A binder for the UPF0235 protein A2Y55_01805 from Actinomycetota faces a mixed surface. Nonpolar side chains on its helices lie beside acidic and basic groups and loops with exposed backbone, so the binder must cover the greasy parts without burying polar groups that lack partners. The binder here was a nanobody of 122 residues. All structures and changes in binding described below are a computational model's predictions, not observations.

Target sequence: MKRPRTSLRLRVVPGAKRSGIVGRYGDAWKIRVVAAPEAGRANEAVLDVLAQTLDLPRRSLELTAGKASRDKVVALEGMTGEVADTMLAAAAESDR

Starting nanobody: QVQLQESGGGLVQAGGSLRLSCAASGNTDGFWRSGWYRQAPGKEREFVAGIFGTNIIFYADSVKGRFTISRDNAKNTVYLQMNSLKPEDTAVYYCAVGKRSVRGAPPKSSYWGQGTQVTVSS

In silico complex, binder last:
């Protein structure tokens, strides 16, 4: 049985005071990360925030586009897009 | 702060059924989601089933129609009824629960049980 694979589009804000899921941004999720904007650091921080939020192993996530861009694409294995979106929406609703 | 205890795993023949339980204790207020993940030998953990908010339920495609997730709020317990089991369902099953994130704070880590083994023989 082939495990589900989902692509998420992201808009990343590096250098934030706190990491977290901000909310929807068009067809993407807007994500803040504490890491400095230096190449590679923000990318790893984004993958870490996503893995923690989705309860997936870090190895199940892969940055597939946007290595040097604030607009990134991340592939997930082991979860459908519907489940991922529901978990991300809940993380973005932190004050409720 | 939250402890999870899974039970109900075991060895069963293909076509059989098992009911997993996940009892939560400690500070159980504010759970936004409860769910089951599984990890088969040599594979990464994957989502199986989850309850989000009051009654939003998702299943992995591989278990739809065979597995049913439910929750007893009075007992702080989440169940996974597994019917029509197949050898490919063999895995360690983990219960996970999470609370809503607070705006301006880092995402909260989920609470996990230690897992219960399910083995389906052909």
């Amino acid at each position: 049985m082939k495990r589900p694979r989902t692509s998420l589009r992201l808009r990343v804000v590096p250098g934030a005071k706190r990491s977290g899921i901000v909310g929807r941004y068009g067809d993407a999720w807007k994500i803040r990360v504490v890491a400095a904007p230096e190449a590679g650091r923000a990318n790893e921080a984004v993958l870490d925030v996503l893995a923690q939020t989705l309860d997936l192993p870090r190895r199940s996530l892969e940055l597939t586009a946007g290595k040097a861009s604030r607009d990134k694409v991340v592939a997930l294995e082991g979860m459908t897009g519907e489940v991922a979106d529901t978990m991300l929406a809940a993380a973005a609703e932190s004050d409720r | 702060q939250v402890q999870l205890q899974e039970s109900g795993g075991g060895l069963v023949q293909a076509g059989g059924s098992l009911r997993l339980s996940c009892a939560a204790s400690g500070n159980t207020d504010g759970f936004w989601r409860s769910g089951w993940y599984r990890q088969a030998p040599g594979k990464e953990r994957e989502f199986v089933a989850g309850i989000f908010g009051t009654n939003i339920i998702f299943y992995a495609d591989s278990v739809k129609g065979r597995f049913t997730i439910s929750r007893d709020n009075a007992k702080n317990t989440v169940y996974l009824q597994m019917n029509s089991l197949k050898p490919e369902d063999t895995a360690v099953y983990y219960c996970a629960v999470g609370k809503r994130s607070v705006r301006g704070a880092p995402p909260k880590s989920s609470y996990w049980g230690q897992g219960t083994q399910v083995t389906v023989s052909s």

Residues are numbered sequentially along each chain, not by an antibody scheme. Each mutant was made from the baseline, the best nanobody up to that point, and compared with it.

At the start, the nanobody's framework did much of the work. Its Y37, R45 and F47 hydrogen bonded to the target's backbone, while E44 and E46 paired with target R59 and R3. CDR1 and CDR2 lay against the helix bearing target T86 and M87, and CDR3 made mostly polar contacts.

The first mutant was F58L+G98L. In CDR2, F58 had packed against target E82, V83 and T86, whereas G98 in CDR3 had no lasting contact. The pair outperformed the starting design in silico and became the baseline. L58 covered the same three residues, and L98 stayed clear of the target. Elsewhere, nanobody R33 gained a hydrogen bond to the backbone of target T53 and nanobody F47 packed on target M79, while nanobody G104 lost its bond to target R18. Leucine may have fitted the helix better or steadied CDR3, but neither mutation can be credited alone.

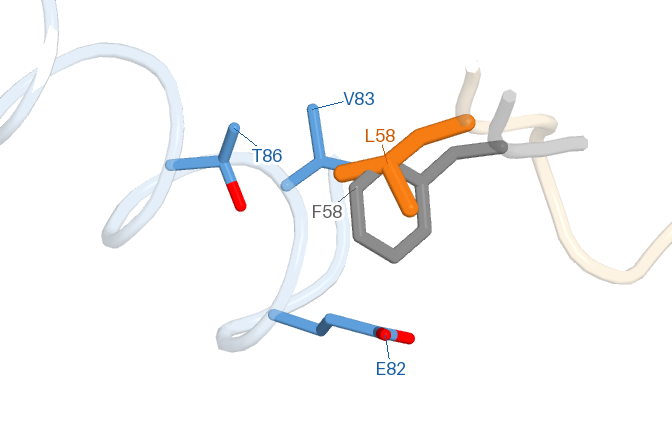
F58L beside target E82, V83 and T86, with the old side chain gray, the new one orange and target residues blue. Dashes in these pictures mark polar contacts in a single prediction; the description keeps to bonds found in a majority of the models.

P107S replaced a CDR3 proline that grazed target S19 and Q52. This mutant underperformed badly in silico, and no reliable complex was predicted. Proline restricts the backbone, so its value probably lay in shaping the loop.

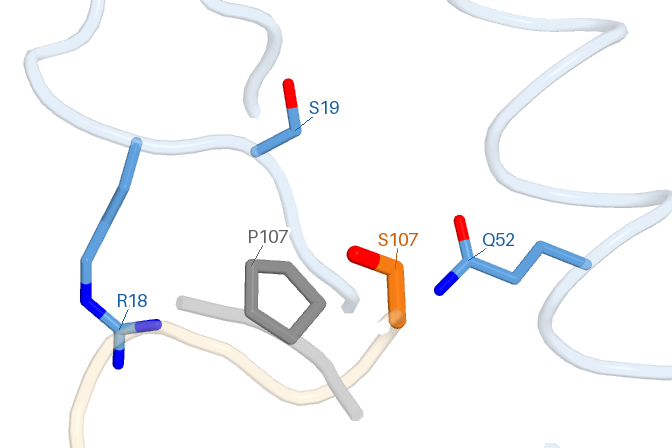
P107S, overlaid on the baseline pose, near target R18, S19 and Q52.

R100H changed a CDR3 arginine that only brushed target S94. The computed result fell far below the baseline, with no dependable binding mode. Arginine had paired with target E93 in the starting design, and the shorter, mostly neutral histidine may have lost a useful attraction.

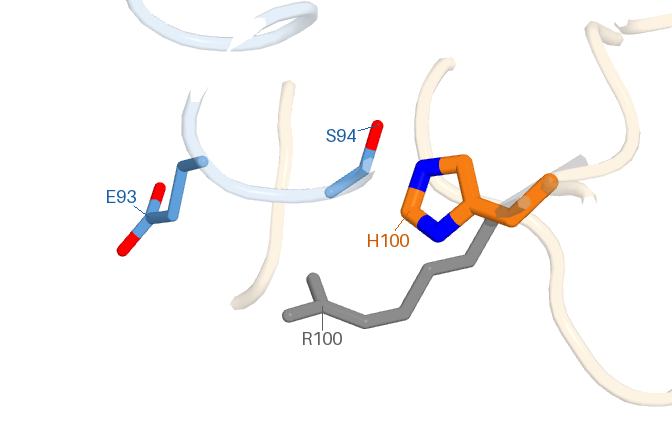
R100H near target E93 and S94.

S101G+K108A removed two CDR3 side chains. S101 had packed on target S94 and bonded to it through the backbone, and K108 had lightly touched target Q52. The mutant underperformed by a wide margin in silico and could not be placed with confidence. Glycine may have loosened the loop, though the loss of lysine could equally have been responsible.

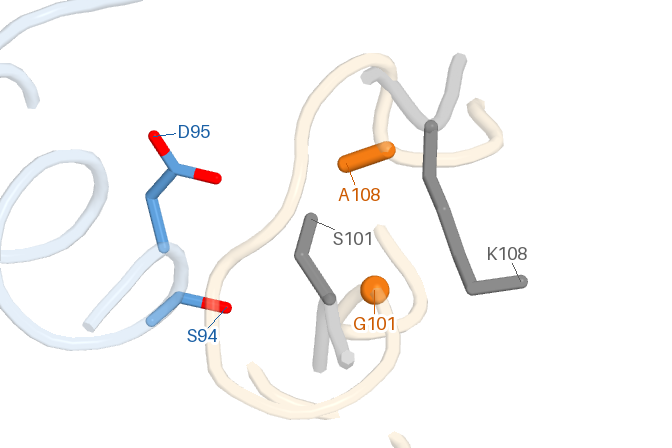
S101G+K108A, overlaid on the baseline pose, with target S94 and D95.

P106L altered a CDR3 proline with no stable target contact. In silico it roughly matched the baseline, which was retained. The leucine just reached target R18 and S19, and nanobody S101 stopped packing on target S94. Unlike its neighbor at 107, this proline appeared dispensable.

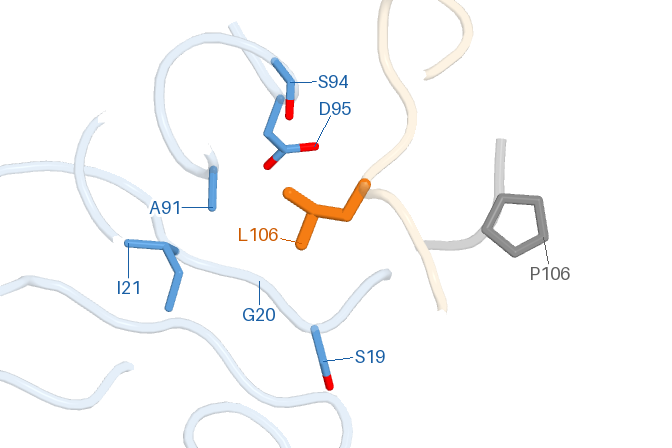
P106L near target S19, I21 and S94, with the old binder overlaid on the new pose.

G104S added a side chain where CDR3 skimmed target R18. Modelled performance dropped steeply, and the pose became uncertain. The loop may have needed a backbone conformation that glycine adopts more easily than other residues.

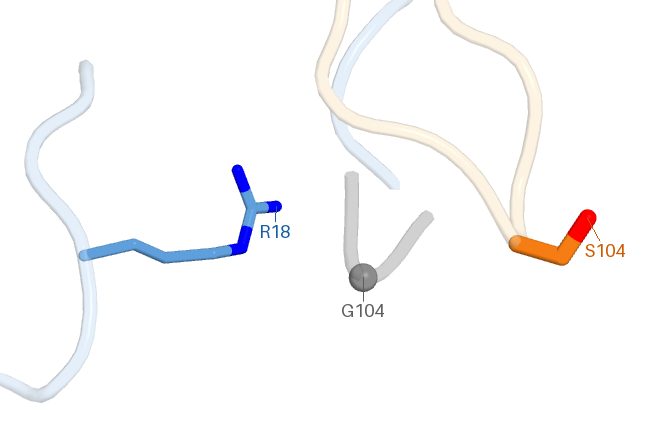
G104S, overlaid on the baseline pose, beside target R18.

K108T+S109D changed both the lysine that grazed target Q52 and the serine that hydrogen bonded to it. The combination greatly underperformed in silico, yielding no trustworthy complex. It removed a positive charge and added a negative one next to nanobody S110, the partner of target D55. Repulsion was plausible, but the two effects were not separated.

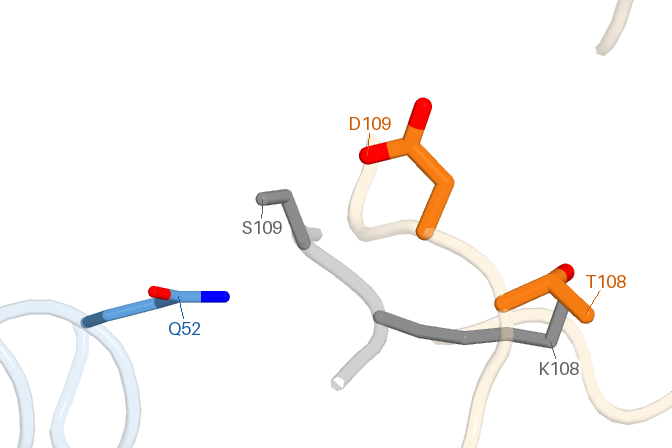
K108T+S109D, overlaid on the baseline pose, with target Q52.

W32I replaced a CDR1 tryptophan that packed on target S94 and hydrogen bonded to the backbone of target A90. The mutant ran about level with the baseline in silico and was not adopted. Isoleucine touched both residues only lightly. Nanobody F47 gained packing on target M87, and nanobody S101 lost its packing on target S94. The indole and its hydrogen bond were apparently not essential.

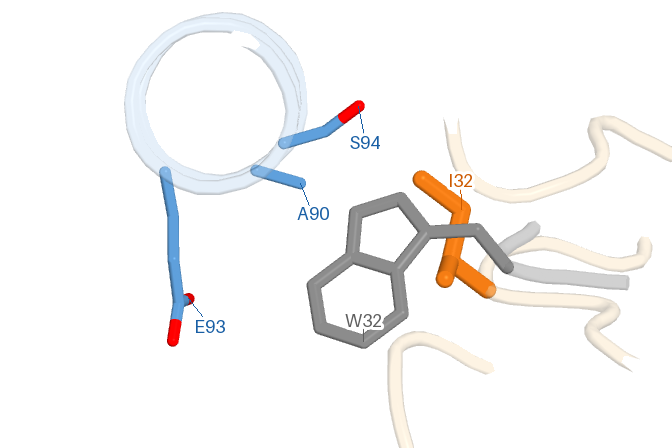
W32I beside target A90, E93 and S94.

K108H changed only the lysine at the edge of target Q52. It underperformed severely in silico. The histidine lay instead near target A91 and S94. Nanobody S101 lost both its bond and its packing with target S94, and nanobody R103 left target R96, although nanobody F47 gained contact with target M87. This suggested a rearranged CDR3, and a role for lysine in positioning the loop.

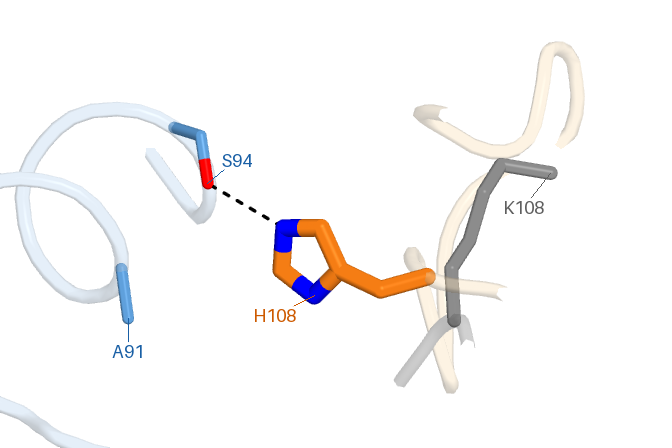
K108H near target A91 and S94.

W32E put a carboxylate in place of the tryptophan lying on target A90 and S94. Predicted performance was far poorer, and no convincing pose emerged. Since isoleucine had been tolerated, the likely problem was charge: glutamate is costly to strip of water, and target E93 lay nearby.

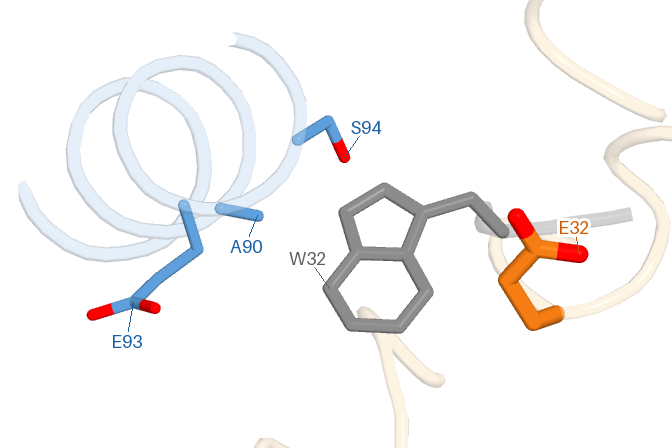
W32E beside target A90, E93 and S94.

L58R exchanged the leucine covering target E82, V83 and T86 for arginine. It neither outperformed nor underperformed appreciably in silico, so leucine stayed. Arginine packed on target E82 and T86, forming a salt bridge with the first and a hydrogen bond with the second, and nanobody K64 also paired with target E82. Its own packing on target V83 disappeared, as did that of nanobody S101 on target S94. The polar gains may merely have offset lost packing and the cost of desolvation.

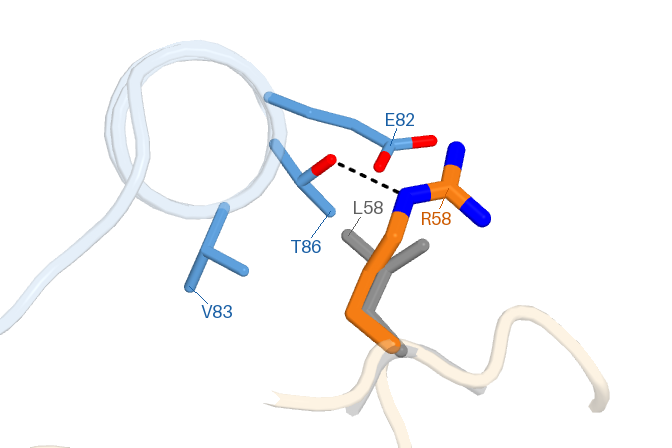
L58R with target E82, V83 and T86.

I56W+G104D enlarged a CDR2 residue that grazed target T86 and replaced the glycine near target R18. The mutant fell far short in silico, without a credible pose. Aspartate might have paired with that arginine, but the result agreed with the earlier sensitivity of G104. The tryptophan's share remained unknown.

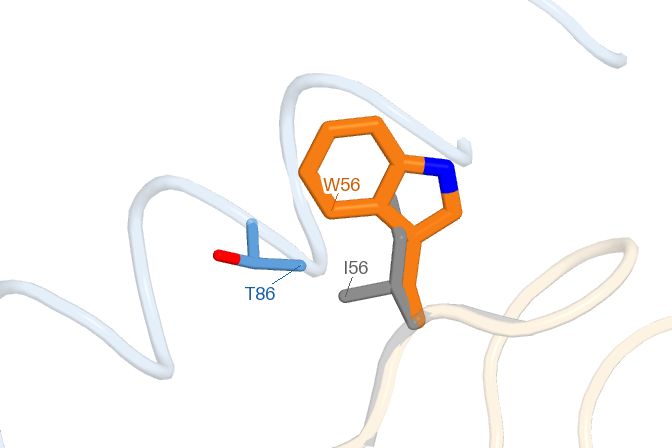
I56W, overlaid on the baseline pose, beside target T86.

R103Y replaced a CDR3 arginine that packed against target R96. It underperformed heavily in silico, leaving the binding mode unresolved. A rigid aromatic ring may have fitted poorly where a flexible chain had lain along the target's C-terminus.

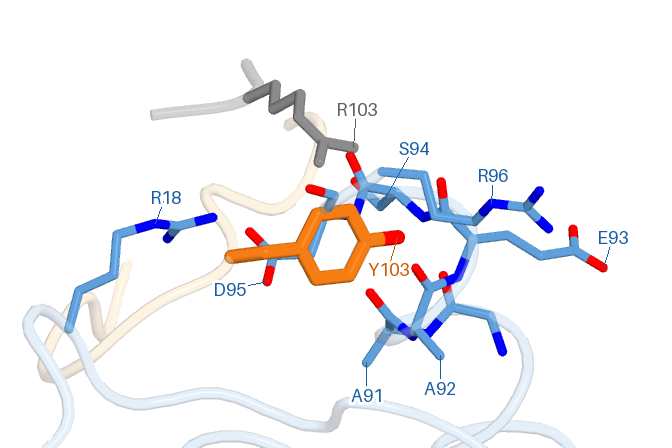
R103Y, overlaid on the baseline pose, near target R18, S94, D95 and R96.

Y59M changed a CDR2 tyrosine in marginal contact with target V83. The computed loss was large, and the complex could not be modelled reliably. So faint a contact did not explain this, and the ring may instead have supported the nanobody's own structure.

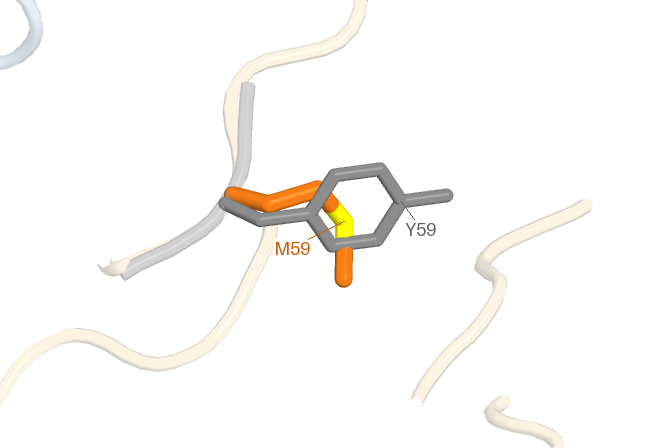
Y59M, overlaid on the baseline pose, with no target residue close enough to be drawn.

F52L replaced the CDR2 phenylalanine packed on target T86 and M87. The mutant outperformed the baseline by a wide margin in silico and took its place. Leucine kept both contacts, and nanobody F47 added packing on target M87. Nanobody L58 lost its packing on target E82, and nanobody S101 on target S94. The smaller side chain may have let the helix settle more snugly, although the F47 contact had also appeared in mutants that did not improve and could not explain the gain alone.

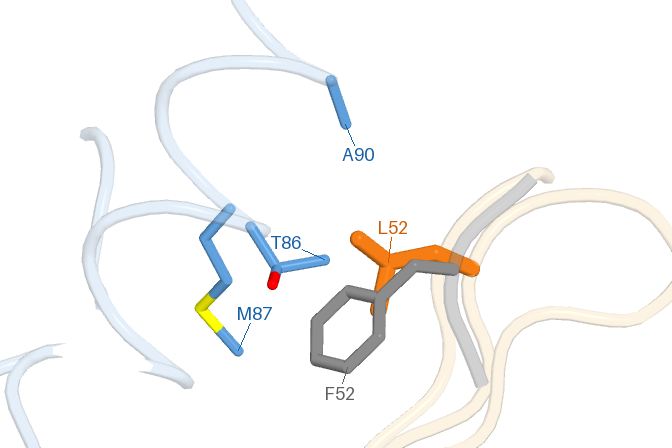
F52L against target T86, M87 and A90.

F31I+R103E combined a change at a CDR1 residue lacking steady target contact with a charge reversal at the arginine that packed on target R96 and bonded to its backbone. In silico the pair was on a par with the baseline and was not carried forward. I31 remained out of contact, and E103 only brushed target R96. Unless F31I compensated, position 103 did not require a positive charge, and flexibility may have distinguished glutamate from tyrosine.

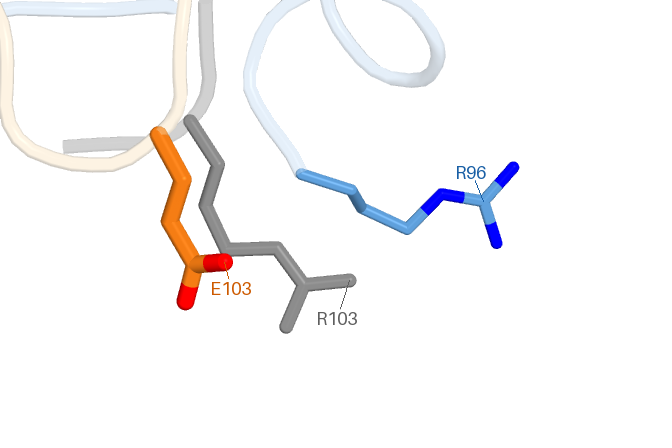
R103E beside target R96.

A105P+P107S moved a proline within CDR3, altering residues that lightly touched target R18 (A105) and target S19 and Q52 (P107). It underperformed markedly in silico, with no well-defined pose. P107S had done so alone on the previous baseline, and a proline two positions earlier did not rescue it.

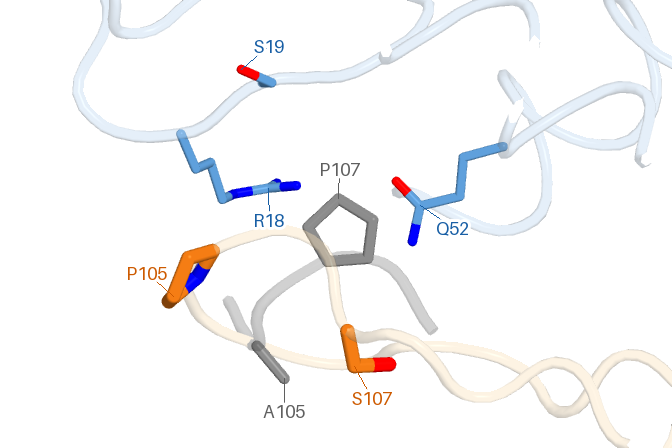
A105P+P107S, overlaid on the baseline pose, near target R18, S19 and Q52.

The best design thus carried F52L, F58L and G98L. It far outperformed the starting nanobody in silico, and its interface was predicted with confidence.

Final nanobody: QVQLQESGGGLVQAGGSLRLSCAASGNTDGFWRSGWYRQAPGKEREFVAGILGTNIILYADSVKGRFTISRDNAKNTVYLQMNSLKPEDTAVYYCAVLKRSVRGAPPKSSYWGQGTQVTVSS

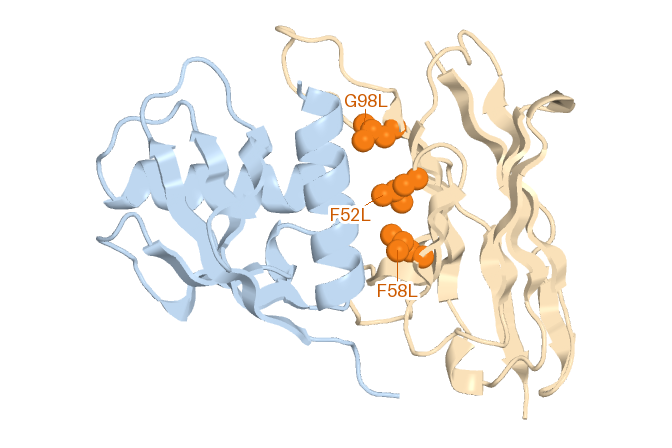
The final complex, with the target pale blue, the nanobody pale orange and the side chains that differ from the start as orange spheres.

For this target, the predictions favored nonpolar cover of its V83, T86 and M87, supplied by nanobody F47, L52 and L58. Leucine at 52 was the clearest gain, while the leucines at 58 and 98 were supported only as a pair. Beside this patch lay a polar network, never itself mutated: nanobody R33 and S110 engaged target D55, nanobody E44 and E46 paired with target R59 and R3, and nanobody Y37, R45 and F47 bonded to the target's backbone.

The predictions also favored keeping nanobody Y59, R100, G104, P107 and K108, despite their faint contacts. Nanobody position 32 suited a nonpolar residue, and position 103 seemingly a flexible, polar one. The changes to avoid were an acid at 32, an aromatic ring at 103 and substitutions likely to reshape CDR3, while extra salt bridges to target E82 brought no predicted advantage.